The target here is a transcriptional regulator of the LysR family from *Faecalitalea cylindroides*, and the binder is an antibody Fv made of a heavy chain (HC) and a light chain (LC). Every structure described is a model, and every verdict on binding rests on how the interface scored in such models, not on a measurement.

Target sequence: MDIDRCRALIYAIDTGSLFAAAGKLNITTSGISKMMSTFEHDIGLKLLYRNRGGVISTKKCLDILPSIRQLVEQNEMCDK
Starting antibody: VH: EVQLQQSGPELVKPGASVKISCKASGYAVEYAIINWMKQSPEKSLEWIGEIYMRSGKTTDNQKFKAKATLTVDKSSSTAYMQLKSLTSEDSAVYYCARNNLFYWGQGTSVTVSS VL: DIVLTQSPASLAVSLGQRATISCRASESVLLGDYYALQWYQQKPGQPPKVLIYAAEVLFSGVPARFSGSGSGTDFSLNIHPVEEDDIAMYFCQQGKKLPYTFGGGTKLEIK

In silico complex, binder last:
């Protein structure tokens, strides 16, 4: 599980927007959209529902999201 | 953590204008899309429109296009809605919301008195 | 515009029993692979609070006694067991098409 993709997922969910997440990561909106689709394919889970330029979490994403947040948080603490 | 703080109650005369503020705080507020809703006492909630904090781009409900003007001040992370030519039909509680209408401000009561 | 028709307009339910609220849309609210249909609770003097999104997904921190179901144009909010804290207005909302629209609301009371 790639930490950068986990971070991008958290950004997208917390803002409700792939546009906002792309801005924070300094990449294109299409780039982050493909990154999320590739992430979903690699783990075999649907994580995001997409709407008018935004996103919401699937139920399966909500189930794993606390673990994803903890993984990212611990990685950032290790970098201190 | 997402917070939306709206300006206080307004008591105004018919024909006047009012400007309601919605200050956004929390994560990535510069990318927020602020939605506005009207709730009158006898009616369901109605969506007025949306505005992008970053660009000021709007999409308006055609029903409210002549009544409401949406703006933003990016430096203060504040969205505004101006209601003009007020009548008694405009007396309502107005809400701002963001993130797929998951997070709502506390509401601003507008009362148009004759 | 997508019209959402809620029923009933009000209901009274005994504590511990089941409350069921219906929302019917004038056209499908399917958006890609999910139904863009939300449920909100609103108590007097407060803003709406989201309970359910995507027809069936519980919002964070919402008790499991709330559940959503349905497909196409017909959706239900279930509350079981009903508690005193559940006295409120309930609204459905569609997010498929602009303008976003809301149901007329259902008032829940305890018998």
């Amino acid at each position: 599980m790639d930490i950068d993709r986990c971070r991008a997922l958290i950004y997208a969910i917390d803002t409700g927007s792939l546009f906002a997440a792309a801005g924070k990561l300094n990449i294109t909106t299409s780039g982050i959209s493909k990154m999320m689709s590739t992430f979903e394919h690699d783990i075999g889970l649907k994580l995001l529902y997409r709407n008018r330029g935004g996103v919401i979490s699937t139920k399966k994403c909500l189930d794993i999201l606390p673990s994803i947040r903890q993984l990212v948080e611990q990685n950032e603490m290790c970098d201190k | 953590e997402v917070q939306l703080q709206q300006s206080g109650p307004e008591l105004v005369k018919p024909g006047a204008s009012v400007k309601i503020s919605c200050k956004a705080s929390g994560y990535a507020v510069e990318y927020a899309i602020i939605n506005w809703m009207k709730q009158s006492p006898e009616k369901s909630l109605e969506w007025i429109g949306e505005i992008y904090m970053r660009s000021g781009k709007t999409t308006d409900n055609q029903k409210f296009k002549a009544k409401a003007t949406l703006t933003v001040d990016k430096s203060s992370s504040t969205a505004y809605m101006q209601l003009k030519s007020l009548t008694s039909e405009d007396s309502a509680v107005y809400y701002c919301a963001r993130n797929n209408l998951f997070y709502w401000g506390q509401g601003t009561s507008v009362t148009v008195s004759s | 515009d997508i019209v959402l028709t809620q029923s009933p307009a009000s209901l009274a339910v005994s504590l511990g029993q089941r409350a069921t609220i219906s929302c019917r849309a004038s056209e499908s609210v399917l958006l890609g692979d999910y139904y863009a249909l939300q449920w909100y609770q609103q108590k007097p003097g407060q803003p709406p609070k989201v309970l359910i999104y995507a027809a069936e997904v519980l919002f964070s921190g919402v008790p499991a006694r709330f559940s959503g179901s349905g497909s196409g144009t017909d959706f239900s909010l279930n509350i079981h067991p009903v508690e005193e804290d559940d006295i409120a207005m309930y609204f459905c909302q569609q997010g498929k098409k602009l303008p976003y629209t809301f149901g007329g609301g259902t008032k829940l009371e305890i018998k």

Residues are numbered sequentially along each chain. In the starting model, HC covered one helical face of the target: Y27 packed on target Y11, D14 and T15, and Y31 on F19, A20, G23 and K24. HC E50 formed a salt bridge with target R52, while N100 hydrogen-bonded to N51 and to the backbone of V55. LC held the neighboring strands and loops, with D33 salt-bridged to target K46, Y34 against Y49 and I56, and Y53 against I56, S57 and L62. The best design at any point is called the parent sequence, and each new design was compared with it.

The first design combined E to Y at HC position 50 with D to A at LC position 33. The old residues supplied the two salt bridges, to target R52 and K46, and D33 also packed on Y49. With both substitutions introduced, the predicted affinity of the binder for the target fell sharply, and the parent sequence stood. The model gave no dependable placement for either new residue, but both changes removed a negative charge that had faced a positive one, which probably contributed.

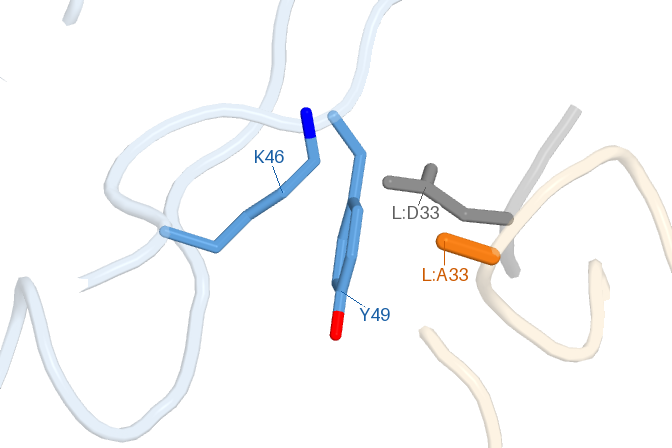
LC D33A is shown beside target K46 and Y49, with the old side chain in gray, the new one in orange and the target's residues in blue. These views use one predicted model apiece and draw its polar contacts as dashes; the text follows the consensus of the predictions, so the two can differ.

The next design placed S at two LC positions, replacing D33 and Y53. Y53, a framework residue, packed on target I56, S57 and L62 and hydrogen-bonded to the backbone of S57. The pair appeared detrimental to binding in the predictions, by a plain margin, and was not kept. S33 only grazed K46 and Y49, and S53 only grazed I56. Serine is small and uncharged, so it likely could not replace either the acid or the broad aromatic ring.

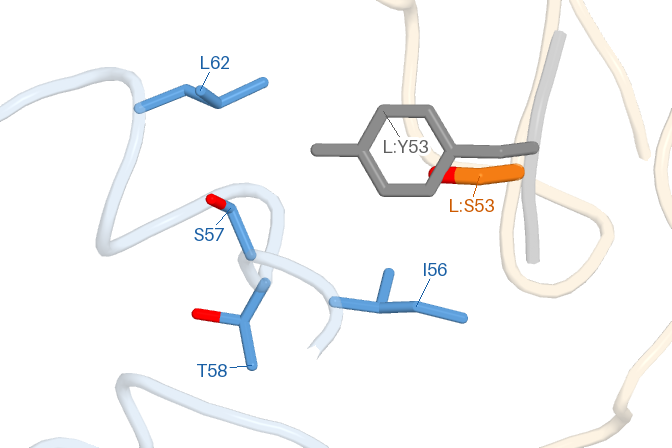
LC Y53S is shown with target I56, S57, T58 and L62.

Four substitutions came together in the following design: Y to P at HC position 27, N to S at HC position 99, Y to R at LC position 53 and L to H at LC position 58. Y27 and Y53 had the contacts already described, whereas N99 and L58 made only glancing ones, L58 with target L62. Here was the call for the set: predicted binding was far down, and the parent sequence was retained. P27 kept only light contact with D14 and T15, and R53 kept I56 but lost S57 and L62. Loss of aromatic surface at both positions is a plausible cause, though the four effects cannot be separated.

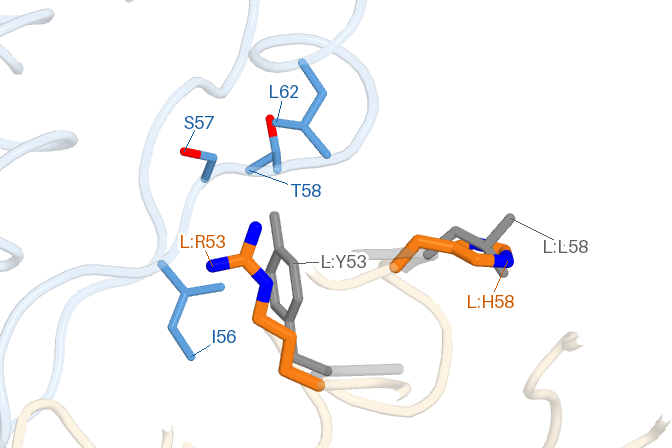
LC Y53R and L58H are shown with target I56, S57, T58 and L62.

Y to E was then made at two positions, HC 31 and LC 34. HC Y31 lay over target F19, A20, G23 and K24, and LC Y34 over Y49 and I56. Upon these substitutions, the complex with the target was predicted to form much less readily, so neither was carried forward. No reliable new contacts could be read from the model. Glutamate is charged and lacks a ring, a likely poor match for the largely nonpolar surroundings of both tyrosines.

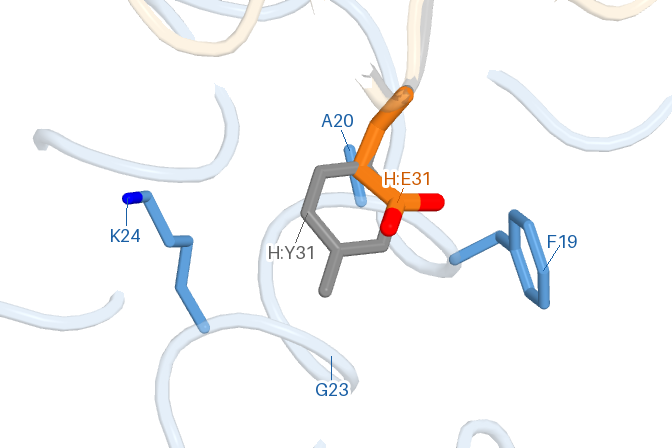
HC Y31E is laid onto the parent's pose beside target F19, A20, G23 and K24.

The next design carried Y to D at HC position 27, T to R at HC position 59, N to D at HC position 99 and Y to I at LC position 53. T59 had only brushed target R52, and N99 the stretch from I13 to G16; the two tyrosines were the substantial contacts. With the four introduced, the affinity of the binder for the target was predicted to fall steeply, leaving the parent sequence in place. The new side chains had no trustworthy positions. D27 would bring a negative charge close to target D14, which may have been unfavorable.

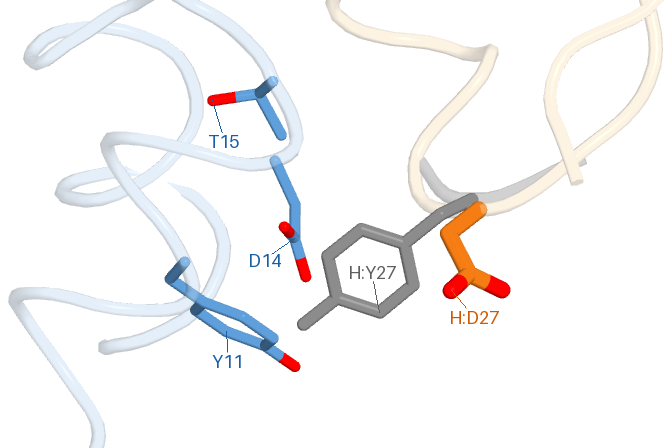
HC Y27D is laid onto the parent's pose beside target Y11, D14 and T15.

Another design paired E to P at HC position 50 with Y to R at LC position 34. The first position held the salt bridge to target R52, the second the packing on Y49 and I56. The pair appeared strongly detrimental to binding, as modelled, and was dropped. Neither new contact could be placed with confidence. Proline cannot carry the charge that paired with R52, a probable part of the loss.

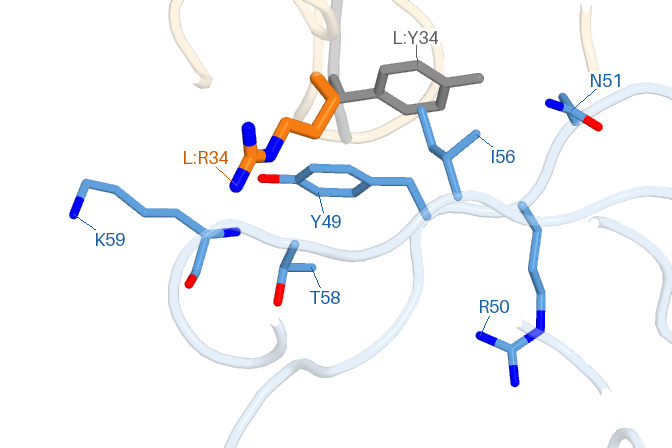
LC Y34R is laid onto the parent's pose with target Y49, R50, N51, I56, T58 and K59.

Two LC substitutions followed: Y to I at position 34 and L to Y at position 98. L98 had packed on target R52. Here was the call for the pair: computed binding was far down, and the parent sequence remained. The model settled on no clear arrangement, so the contacts do not explain the result. Isoleucine is greasy but not aromatic, which hints that hydrophobicity alone may not suffice at position 34.

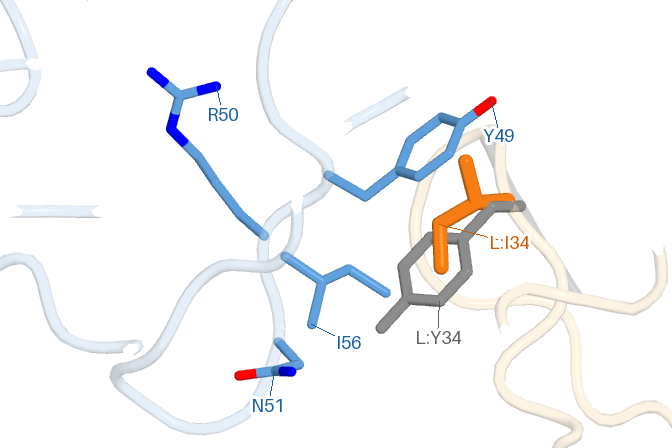
LC Y34I is laid onto the parent's pose with target Y49, R50, N51 and I56.

The next design joined N to D at HC position 100 with three LC substitutions: Y to F at position 53, L to F at position 58 and L to N at position 98. N100 had bonded to target N51 and the backbone of V55 and packed on I56. Upon this change, the complex was expected to form far less readily, and none of the four was kept. With no dependable pose, the cause stays open. Y53F does keep the ring and lose the hydroxyl, but its own effect cannot be isolated.

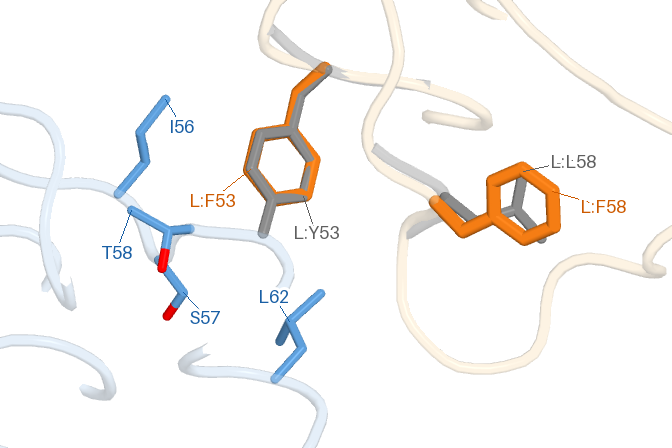
LC Y53F and L58F are laid onto the parent's pose with target I56, S57, T58 and L62.

N to Q at HC position 100 was then combined with V to I at LC position 57, a residue that packed on target K59. With both introduced, the predicted affinity of the binder for the target rose, and the two substitutions became part of the parent sequence. Q100 kept the hydrogen bond to N51 and packed on G53, while giving up the bond to V55 and the contact with I56. I57 reached T58 as well as K59. Slightly longer side chains that preserved the amide and the hydrophobic character probably suited these places.

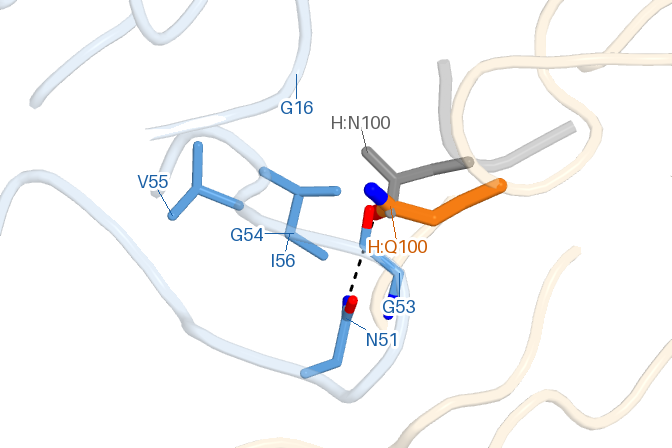
HC N100Q is shown with target G16, N51, G53, G54, V55 and I56.

On that parent, the next design made three HC substitutions, A to L at position 32, Y to N at position 52 and N to H at position 99, and one in LC, L to V at position 98. A32 had no steady target contact, Y52 grazed R52, N99 grazed I13, T15 and G16, and L98 packed on R52. The set appeared beneficial to binding in the predictions, and all four were carried forward. H99 now packed on G16, and V98 kept its place on R52, although the Q100 bond to N51 disappeared. The larger ring at position 99 may have helped, but the gain belongs to the group.

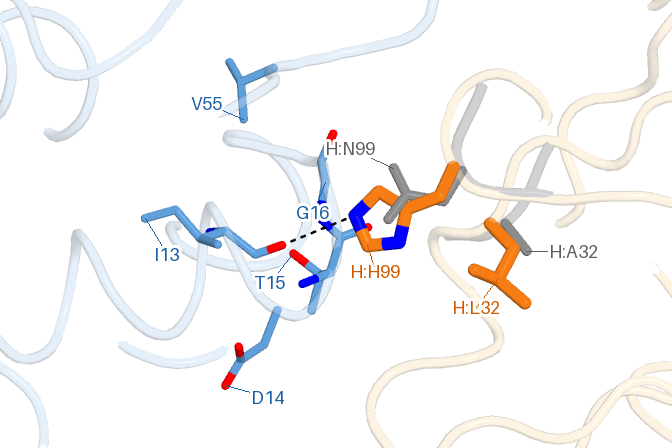
HC N99H and A32L are shown with target I13, D14, T15, G16 and V55.

Next came D to Y at LC position 33 and Y to F at LC position 34. In the current parent, D33 paired with target K46 and packed on Y49, and Y34 packed on Y49 and I56 and hydrogen-bonded to N51. Here was the call for the two: modelled binding was far down, and the parent sequence did not change. No firm new contacts emerged. Tyrosine cannot supply the charge that met K46, and phenylalanine cannot form the side-chain bond to N51; either loss could have mattered.

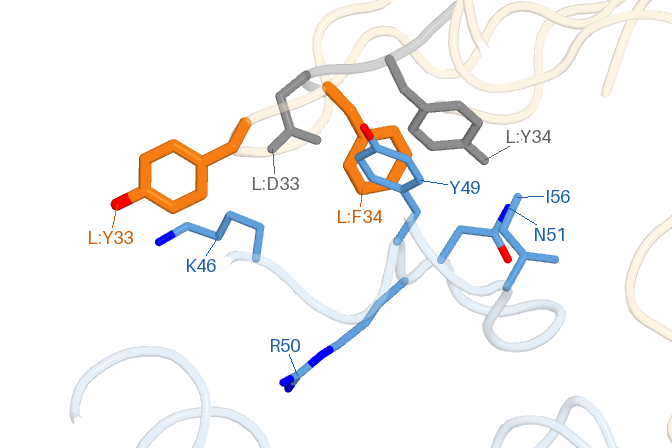
LC Y34F and D33Y are shown with target K46, Y49, R50, N51 and I56.

The following design took Y to F at HC position 27 and G to K at LC position 32. Y27 now packed on target T15 and K24, and G32 had no steady contact. Upon these substitutions, the complex was predicted to form more readily, and both joined the parent sequence. F27 kept its contacts and added Y11, K32 just brushed R50, HC E30 gained a salt bridge with K24, and the Q100 bond to N51 returned. An aromatic ring without a hydroxyl seems well suited to position 27, though K32 arrived with it.

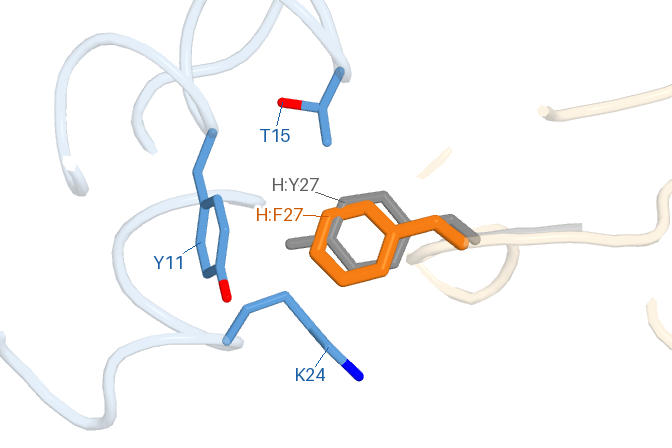
HC Y27F is shown with target Y11, T15 and K24.

Two HC substitutions were tried next, F to Q at position 27 and Y to L at position 31. F27 packed on target Y11, T15 and K24, and Y31 on F19, A20 and G23. With them introduced, the affinity of the binder for the target was predicted to fall by a plain margin, and the parent sequence was kept. Q27 exchanged its packing for a hydrogen bond to K24, L31 lost G23, and the E30 salt bridge vanished. The loss of two aromatic rings is the likeliest common thread.

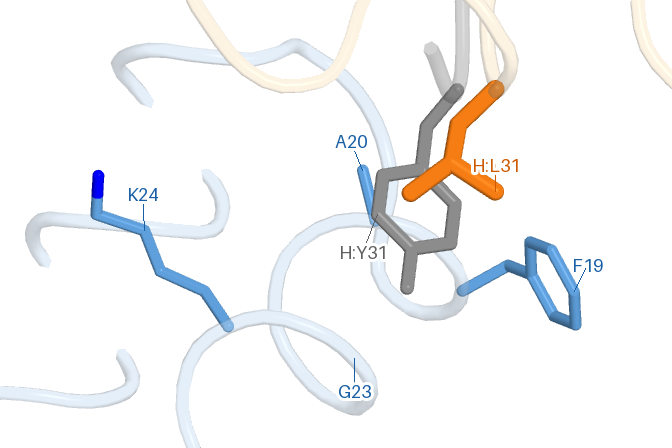
HC Y31L is shown with target F19, A20, G23 and K24.

In LC, Y to T at position 34 was paired with L to G at position 58. Y34 touched target Y49 and I56 and bonded to N51; L58 only skimmed L62. The pair appeared severely detrimental to binding, by prediction, and was set aside. T34 still reached Y49 but lost I56 and N51, while G58 skimmed L62 as before. Threonine is probably too small to span what tyrosine covered.

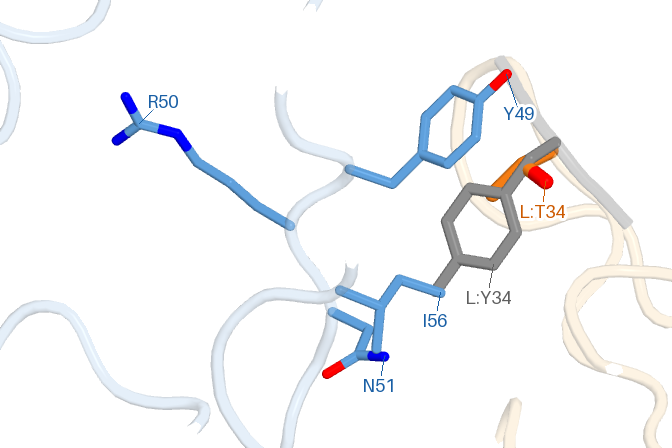
LC Y34T is shown with target Y49, R50, N51 and I56.

The next design combined Y to M at HC position 31 with Q to V at HC position 100. Q100 hydrogen-bonded to target N51 and the backbone of V55 and packed on G53 and G54. Here was the call for this pair: predicted binding was far down, so the parent sequence stayed. M31 kept F19 and A20 but not G23, and V100 kept only G53. H99 picked up a bond to the backbone of V55, yet the E30 salt bridge was lost. Valine's side chain cannot hydrogen-bond, which likely cost the design at position 100.

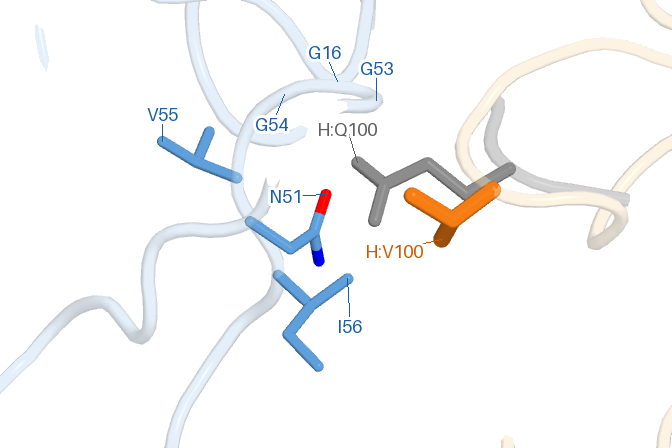
HC Q100V is shown with target G16, N51, G53, G54, V55 and I56.

Then came E to L at HC position 50 and L to P at LC position 31. E50 held the salt bridge to target R52, and L31 packed on N51. Upon these substitutions, the complex was expected to form less readily, by a plain margin, and neither was adopted. Both residues lost steady contact with the target, and HC T59, LC V98 and LC Y100 also let go of R52. An uncharged leucine probably could not hold that arginine.

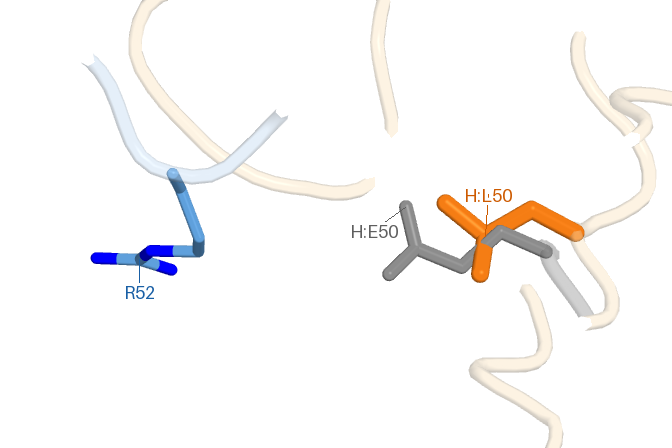
HC E50L is shown beside target R52.

The best design was therefore the parent sequence that already carried Y27F, A32L, Y52N, N99H and N100Q in HC and G32K, V57I and L98V in LC. It was predicted to bind far better than the starting antibody, through a confidently modelled interface.

Best design: VH: EVQLQQSGPELVKPGASVKISCKASGFAVEYLIINWMKQSPEKSLEWIGEINMRSGKTTDNQKFKAKATLTVDKSSSTAYMQLKSLTSEDSAVYYCARHQLFYWGQGTSVTVSS VL: DIVLTQSPASLAVSLGQRATISCRASESVLLKDYYALQWYQQKPGQPPKVLIYAAEILFSGVPARFSGSGSGTDFSLNIHPVEEDDIAMYFCQQGKKVPYTFGGGTKLEIK

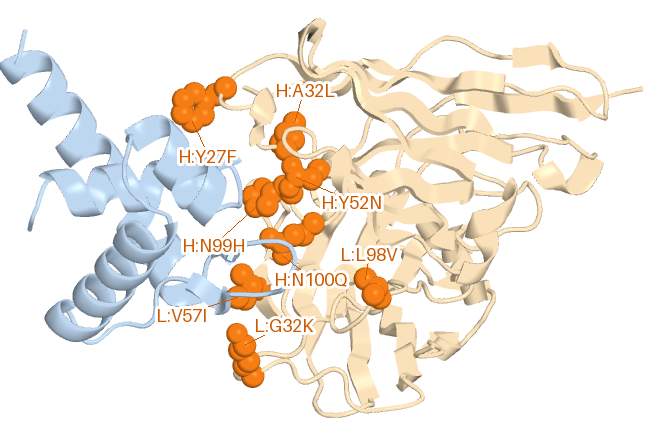
The whole complex is shown with the target in pale blue, the binder in pale orange and the side chains that differ from the start as orange spheres.

Taken together, the predictions favor a binder that meets this target's exposed positive charges with acids: E at HC 50 for R52 and D at LC 33 for K46. Every replacement tried at either position was in a design that scored worse, though always with a partner change. They also favor aromatic side chains at HC 27, where F did well and P, D and Q did not, and tyrosine at HC 31, LC 34 and LC 53, where no substitute appeared in an improved design. At HC 100, a polar side chain that can bond to N51 seems best, with Q favored and the acidic D and nonpolar V both in poor designs. Modest hydrophobic residues, I at LC 57 and V at LC 98, and H at HC 99 sat in improved designs, but their separate shares are unknown. What the predictions advise against is stripping the acids from HC 50 and LC 33, or putting small, charged or non-aromatic side chains where the key aromatic residues pack.